The surface that this nanobody covers on its target, a bacterial YdhG-like domain-containing protein, is a patch of aromatic and aliphatic side chains on β-strands, bordered by loops that carry a tyrosine and a lysine. All structures and binding outcomes here come from computer prediction, not from experiment.

Target sequence: MSLTTVDQYLETCPQERLPILNQVRQTIKEALPDAEECIKYGIPTYYQQQNLVHFSNAKTHLGFYPTPEGIIHFAKQFSPYKTSKGAVQFPFNQEIPYDLIREVSLWRLTEVKKGL

Starting nanobody: QVQLQESGGGLVAAGGSLRLSCAASGNIDDILVTGWYRQAPGKERELVASIYFDGYTEYADSVKGRFTISRDNAKNTVYLAMASLKPEDTAVYYCAASEALVDFSAKGPEEEFDYWGQGTQVTVSS

Modelled complex:
Amino acid sequence: MSLTTVDQYLETCPQERLPILNQVRQTIKEALPDAEECIKYGIPTYYQQQNLVHFSNAKTHLGFYPTPEGIIHFAKQFSPYKTSKGAVQFPFNQEIPYDLIREVSLWRLTEVKKGL
Amino acid sequence: QVQLQESGGGLVAAGGSLRLSCAASGNIDDILVTGWYRQAPGKERELVASIYFDGYTEYADSVKGRFTISRDNAKNTVYLAMASLKPEDTAVYYCAASEALVDFSAKGPEEEFDYWGQGTQVTVSS
Repeated sequence: MSLTTVDQYLETCPQERLPILNQVRQTIKEALPDAEECIKYGIPTYYQQQNLVHFSNAKTHLGFYPTPEGIIHFAKQFSPYKTSKGAVQFPFNQEIPYDLIREVSLWRLTEVKKGL
Repeated sequence: QVQLQESGGGLVAAGGSLRLSCAASGNIDDILVTGWYRQAPGKERELVASIYFDGYTEYADSVKGRFTISRDNAKNTVYLAMASLKPEDTAVYYCAASEALVDFSAKGPEEEFDYWGQGTQVTVSS
């Protein structure tokens, strides 16, 4: 099945995961009220002038994709988590850091608007 | 830290088939996307197909229905099966991989991809 909306993506996720995923979605939407919510690369994506952030439901963690610049900029705040060049993993067996997700999402929009 | 090795290129008659392979080695666990690019003489490098960490695939319009990208995780190898080849498919084909999601609206594929293979020539004769 070709997924084209975040609603459809969430329908594929286990029901017990939905409270967390819906809170992540709402947190990002509140931070980015004018961004387009869509599916790119098979995952929820928030776009305004450029891709801002993405997230994914992995088996044991929330994948969060704030761009390589975001990983670098927030390296201190991401230090408790596994990171790679373009991704950070938030394990589901710990509290999801909604305030950090909000802060990173807002930062991404600010950076894109600077034209950097 | 990641090495990509292409194979499978060659000379083929129009209408024929080839399968390219891209074997990845090194610290590959963080790769989010692997793609095939091609560059014909005098042309810009263009995306042909990509496969993402979750199995999502994308194709250029010019190859849809003729090319298939796939991955064998046990062998750490990405394939490009090319069928119904045309002379305009003649190019050097490059495997590329990124540890970040690639925004194709950005400048230059070099800036978006961390690792590149050396390229393999595909020549389609009329």

Residues are numbered sequentially along each chain, not by an antibody scheme. The binder's CDR1 rests D30 on target S84 and L32 on target Y65. In CDR2, Y52 and Y56 lie against target Y41, and F53 against target I43 and Y65. CDR3 reaches target Y41, H54 and Y65 with L101, and target K85 with E99 and D114. The starting design is the first lead, and each trial edits the current lead.

## Trial 1: L101→F

L101→F, in CDR3, is predicted to boost binding. The leucine packs against target Y41, H54 and Y65, and phenylalanine keeps these neighbours while also reaching I43. Its broader, flat ring probably fills this largely aromatic patch more fully. The edit is carried forward.

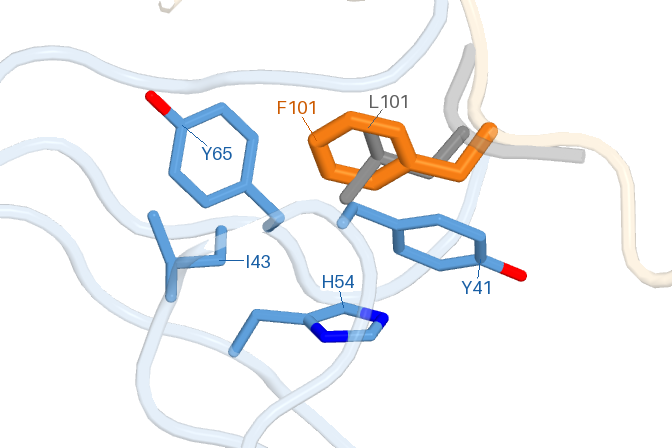
L101→F beside target Y41, I43, H54 and Y65, with the old side chain gray, the new one orange and target residues blue. Here and below, any dashes link polar atoms that lie close in one sampled model; the text follows the consensus of the predictions, so the two can differ.

## Trial 2: D114→P

With D114→P, late in CDR3, predicted affinity decreases. The aspartate forms a salt bridge with target K85, which proline only brushes, and binder A100 also loses its contact with that lysine. The missing charge is a likely cause, though proline may also constrain the loop. The current lead stays.

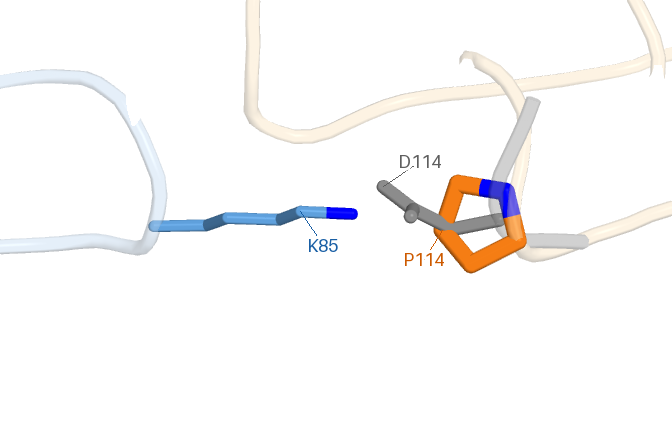
D114→P beside target K85.

## Trial 3: D30→Q + F101→W

D30→Q + F101→W is expected to hurt badly. In the current lead, D30 rests on target S84 and F101 sits in the aromatic patch, but the variant cannot be placed with confidence. Tryptophan may be too bulky, although the CDR1 edit could equally be responsible. Neither is kept.

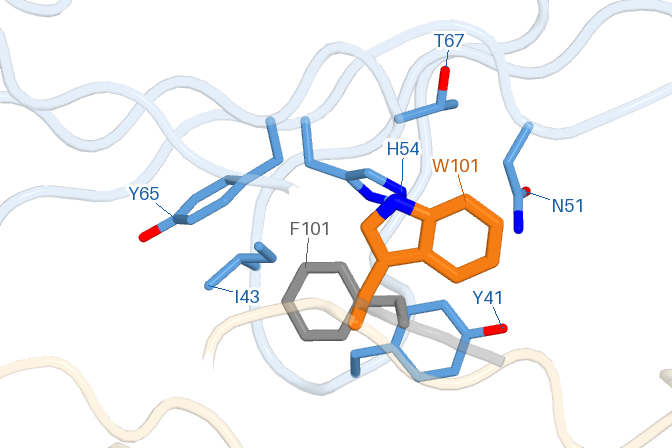
F101→W with target Y41, I43, N51, H54, Y65 and T67.

## Trial 4: L32→E + Y56→H

After L32→E + Y56→H, the nanobody is far less likely to bind, by the model. L32 packs on target Y65, and binder Y56 on target Y41 and G42. No reliable pose emerges for the variant. A charge against an aromatic face and a smaller, more polar ring could each weaken packing, and both edits are dropped.

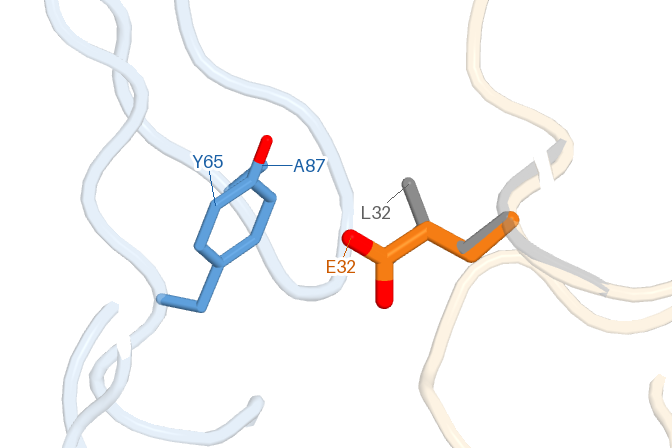
L32→E near target Y65 and A87, with the variant laid onto the earlier design's pose.

## Trial 5: F53→L

Predicted affinity decreases sharply with F53→L in CDR2. In the current lead, the phenylalanine only grazes target I43, S56 and Y65, yet with leucine the binding position becomes uncertain. Such light contacts do not explain so large a loss. The ring may help shape the loop, and F53 stays.

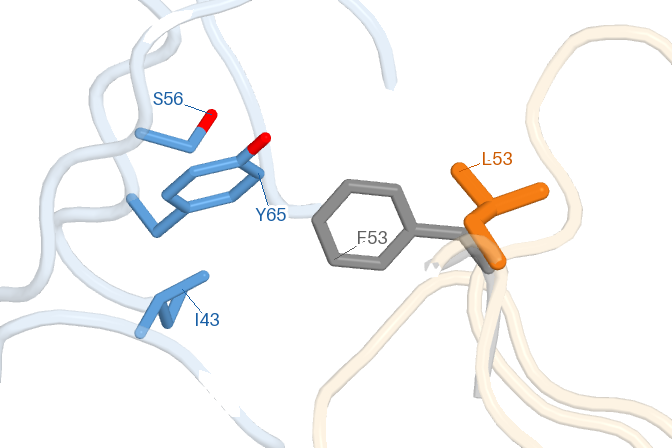
F53→L near target I43, S56 and Y65, with the variant laid onto the earlier design's pose.

## Trial 6: D54→N

D54→N, also in CDR2, is expected to help. The aspartate makes only glancing contact with target Y41, G42 and I43, whereas asparagine hydrogen-bonds to the backbone of Y41. The side chains are similar in size, but the amide is neutral and can donate a hydrogen bond, which plausibly suits this loop. N54 joins the current lead.

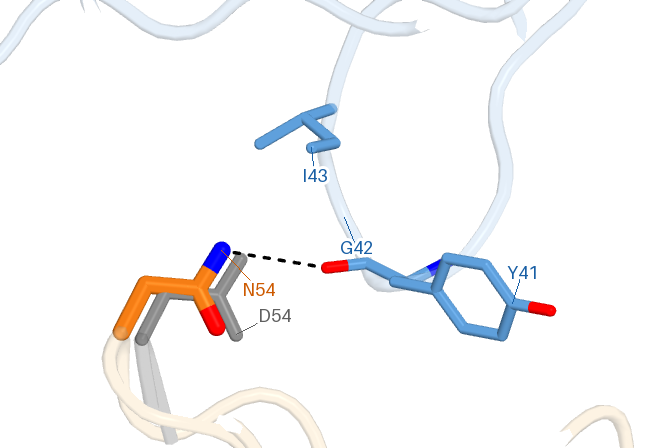
D54→N beside target Y41, G42 and I43.

## Trial 7: S98→D + V102→I

The CDR3 pair S98→D + V102→I is predicted to boost binding. S98 has no stable partner, while aspartate forms a salt bridge with target K85. V102 by now only skims target Y41, and I102 makes a backbone hydrogen bond to it. Further along, binder D103 gains packing and a hydrogen bond with target N51, and binder A106 settles on target Q50. The loop appears to seat more fully, but the credit cannot be divided. Both edits are carried forward.

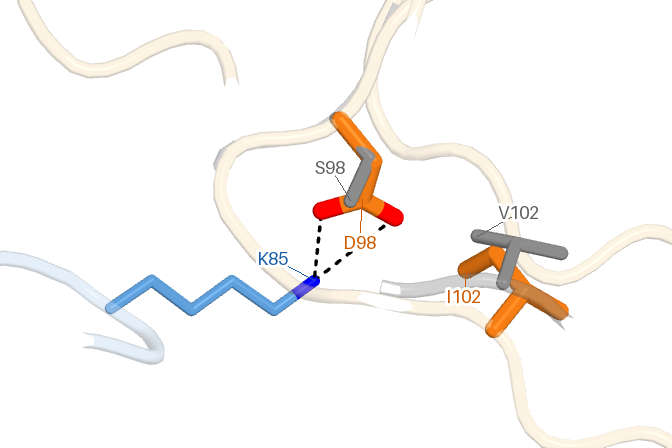
S98→D + V102→I, shown with target K85.

## Trial 8: F53→L

Applied to the new current lead, F53→L is predicted to diminish binding greatly. The phenylalanine's light touch on target I43, S56 and Y65 gives way to a leucine with no lasting target contact. The same result in two backgrounds suggests that the ring matters more than its contacts imply, so it is retained.

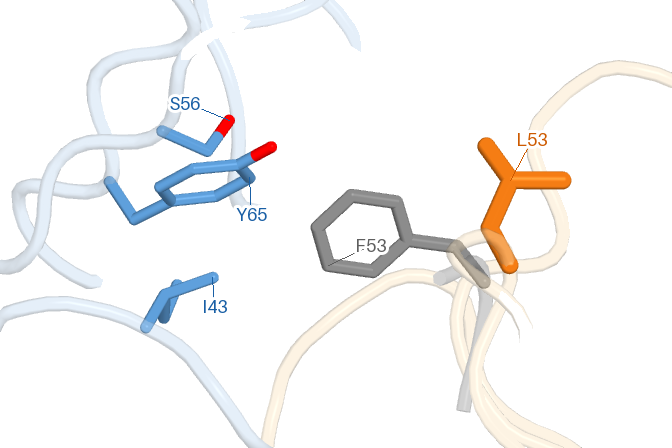
F53→L near target I43, S56 and Y65.

## Trial 9: D98→S + F101→L

D98→S + F101→L, which restores two starting residues, is expected to hurt. Serine gives up the salt bridge to target K85, leucine no longer reaches target I43, and binder A100 slips off K85. This agrees with trial 1 on position 101, but does not isolate the value of D98. The current lead is unchanged.

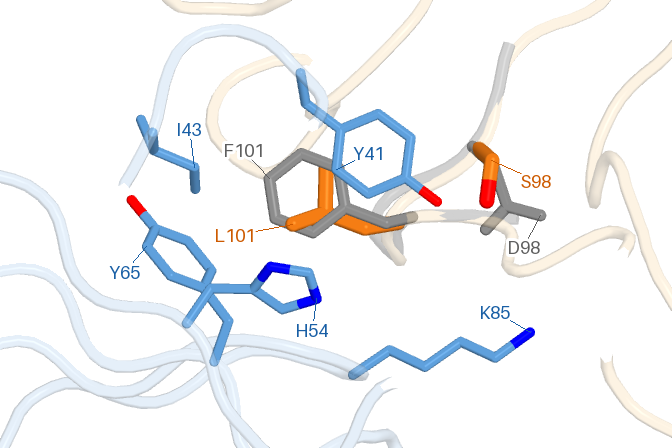
D98→S + F101→L with target Y41, I43, H54, Y65 and K85.

## Trial 10: Y56→I + D98→E

Y56→I + D98→E makes the design much less likely to bind, by the model. Binder Y56 covers target Y41 and G42, and D98 pairs with target K85, but the variant has no dependable placement. Glutamate keeps the charge on a longer arm, while isoleucine replaces a flat ring with a branched chain. Either could spoil the fit, and both are discarded.

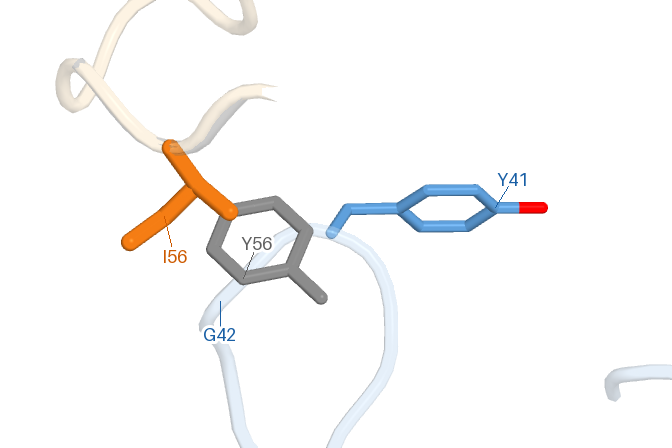
Y56→I near target Y41 and G42, with the variant laid onto the earlier design's pose.

## Trial 11: F101→Y

With F101→Y, predicted affinity decreases steeply. Phenylalanine nestles among target Y41, I43, H54 and Y65, but tyrosine holds no consistent contact, and binder E99 stops packing on target K85. The only difference is a hydroxyl, so the patch probably lacks room or a polar partner for it. F101 remains.

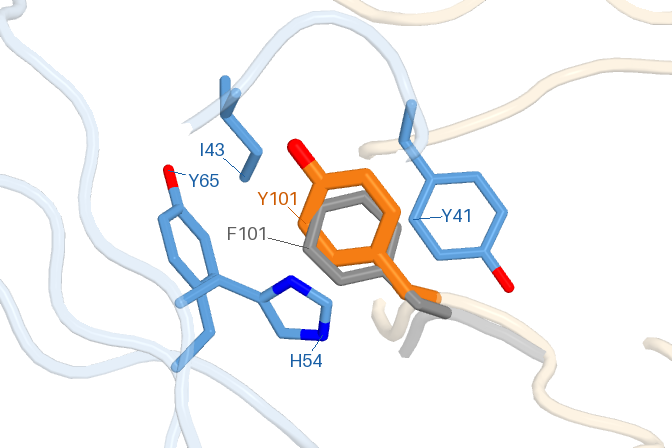
F101→Y with target Y41, I43, H54 and Y65.

## Trial 12: S105→E

S105→E, in CDR3, leaves predicted affinity about the same. Serine lies at the fringe of target Y47, Q49 and Q50, and the longer glutamate hydrogen-bonds to Y47. A bond at an exposed edge may do little more than replace one with water. The edit is not adopted.

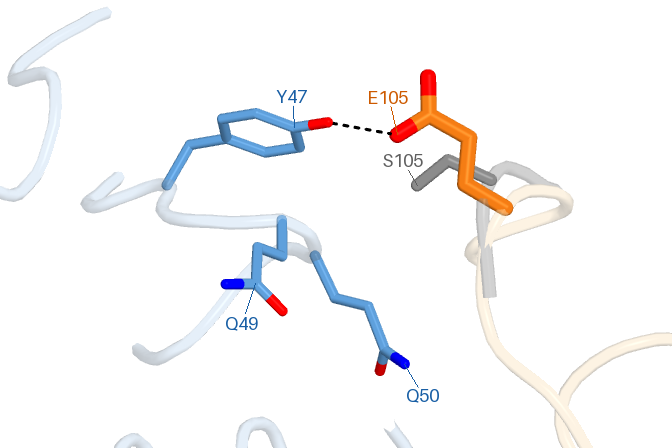
S105→E beside target Y47, Q49 and Q50.

## Trial 13: D98→A + F101→L

D98→A + F101→L is predicted to diminish binding. Alanine cannot pair with target K85, and leucine again falls short of target I43. Binder A100 also leaves K85, and binder A106 leaves target Q50. As in trial 9, the lost charge and the smaller hydrophobic side chain cannot be weighed separately, and the current lead stands.

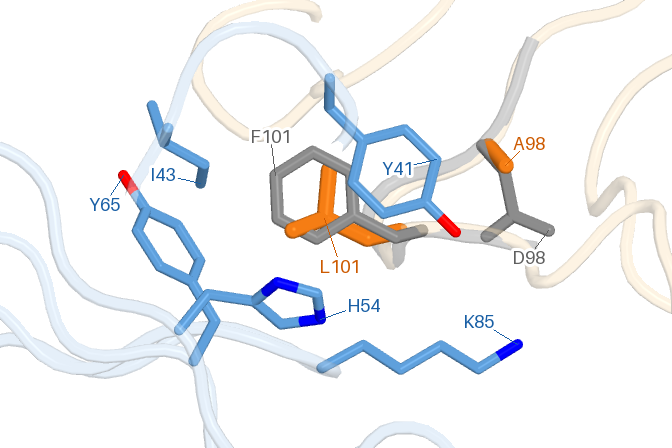
D98→A + F101→L with target Y41, I43, H54, Y65 and K85.

## Trial 14: S105→N

With S105→N, the nanobody is less likely to bind, by the model. Asparagine loses even serine's faint contact with target Y47, Q49 and Q50. Binder D103 also releases target N51, and A106 releases Q50. Since the larger glutamate is tolerated, size alone is an unlikely cause, and asparagine may instead favor a different loop shape. S105 is kept.

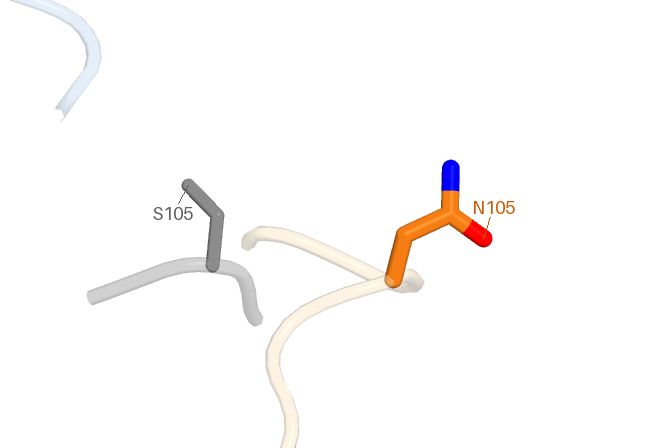
S105→N, with the old binder laid onto the new pose and no target residue close enough to be drawn.

## Trial 15: L32→F + Y56→F

L32→F + Y56→F is expected to hurt severely. Position 32 still packs on target Y65 and position 56 on target Y41 and G42, while binder F104 gains contact with Y41. However, binder N54 loses its hydrogen bond to the Y41 backbone, and binder E99 its backbone bond to target G86. Either edit might shift the loops enough to break these bonds, and neither is taken forward.

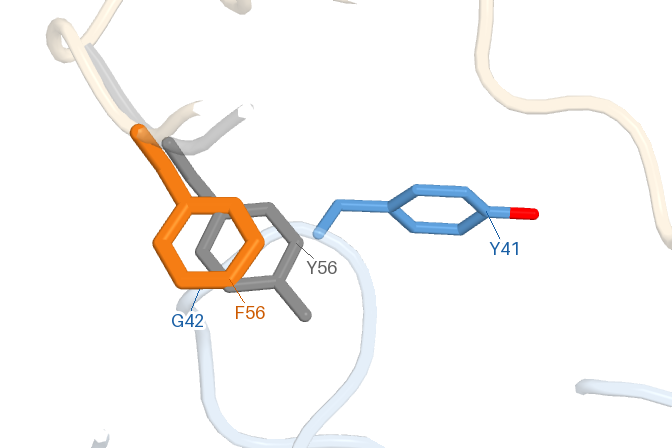
Y56→F beside target Y41 and G42.

## Trial 16: Y56→N + E99→P

Predicted affinity decreases greatly with Y56→N + E99→P, and the model finds no convincing pose. Asparagine lacks the ring that lies over target Y41 and G42. E99 packs on target K85 and bonds backbone to backbone with G86, an arrangement that proline, rigid and without an amide hydrogen, could disrupt. The blame cannot be assigned, and the current lead holds.

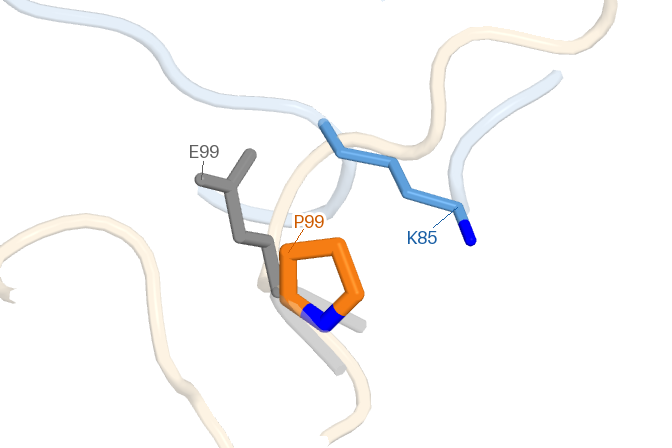
E99→P near target K85, with the variant laid onto the earlier design's pose.

## Trial 17: Y52→V

Y52→V, in CDR2, is predicted to diminish binding. Both side chains pack on target Y41, so the contact itself survives. Valine presumably covers less of the target's ring than tyrosine does, and Y52 is retained.

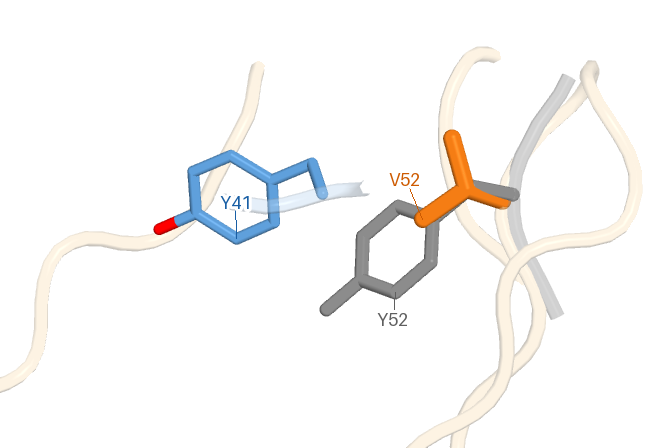
Y52→V beside target Y41.

## The resulting design

The best design is the lead from trial 7, carrying D54→N + S98→D + F101 in place of the original leucine + V102→I. Its modelled interface is confident, and its predicted affinity is far higher than that of the starting nanobody.

Final nanobody: QVQLQESGGGLVAAGGSLRLSCAASGNIDDILVTGWYRQAPGKERELVASIYFNGYTEYADSVKGRFTISRDNAKNTVYLAMASLKPEDTAVYYCAADEAFIDFSAKGPEEEFDYWGQGTQVTVSS

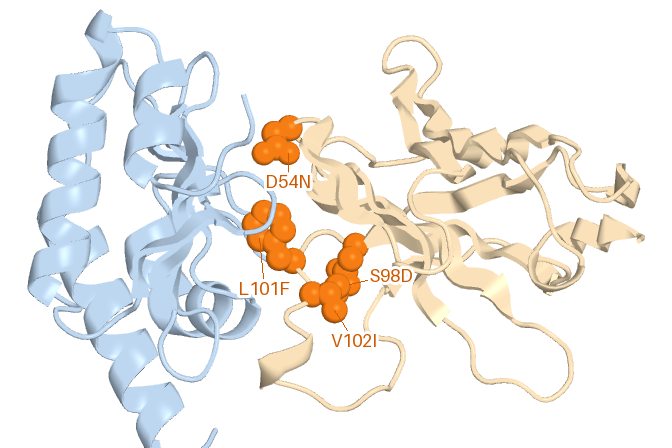
The whole final complex, with the target pale blue, the binder pale orange and side chains that differ from the start as orange spheres.

## What this target wants

The predictions favor phenylalanine at binder position 101, against target Y41, I43, H54 and Y65. Leucine does less well there, and tyrosine far worse. Around target Y41, they favor tyrosine at binder position 52 and a neutral amide at 54 that can bond to the backbone. Binder F53 is best preserved despite its light contacts. So are L32 and Y56, although their replacements are only tested alongside other edits.

At target K85, the predictions favor nearby negative charge, supplied by binder D114 and probably D98, with E99 holding the backbone of target G86. Binder I102, D103 and A106 extend the modelled interface from target Y41 to N51 and Q50. The changes to avoid are proline at 114, asparagine at 105, the replacement of CDR2's aromatic rings with aliphatic side chains, and edits that keep the packing but disturb hydrogen bonds to the target's backbone.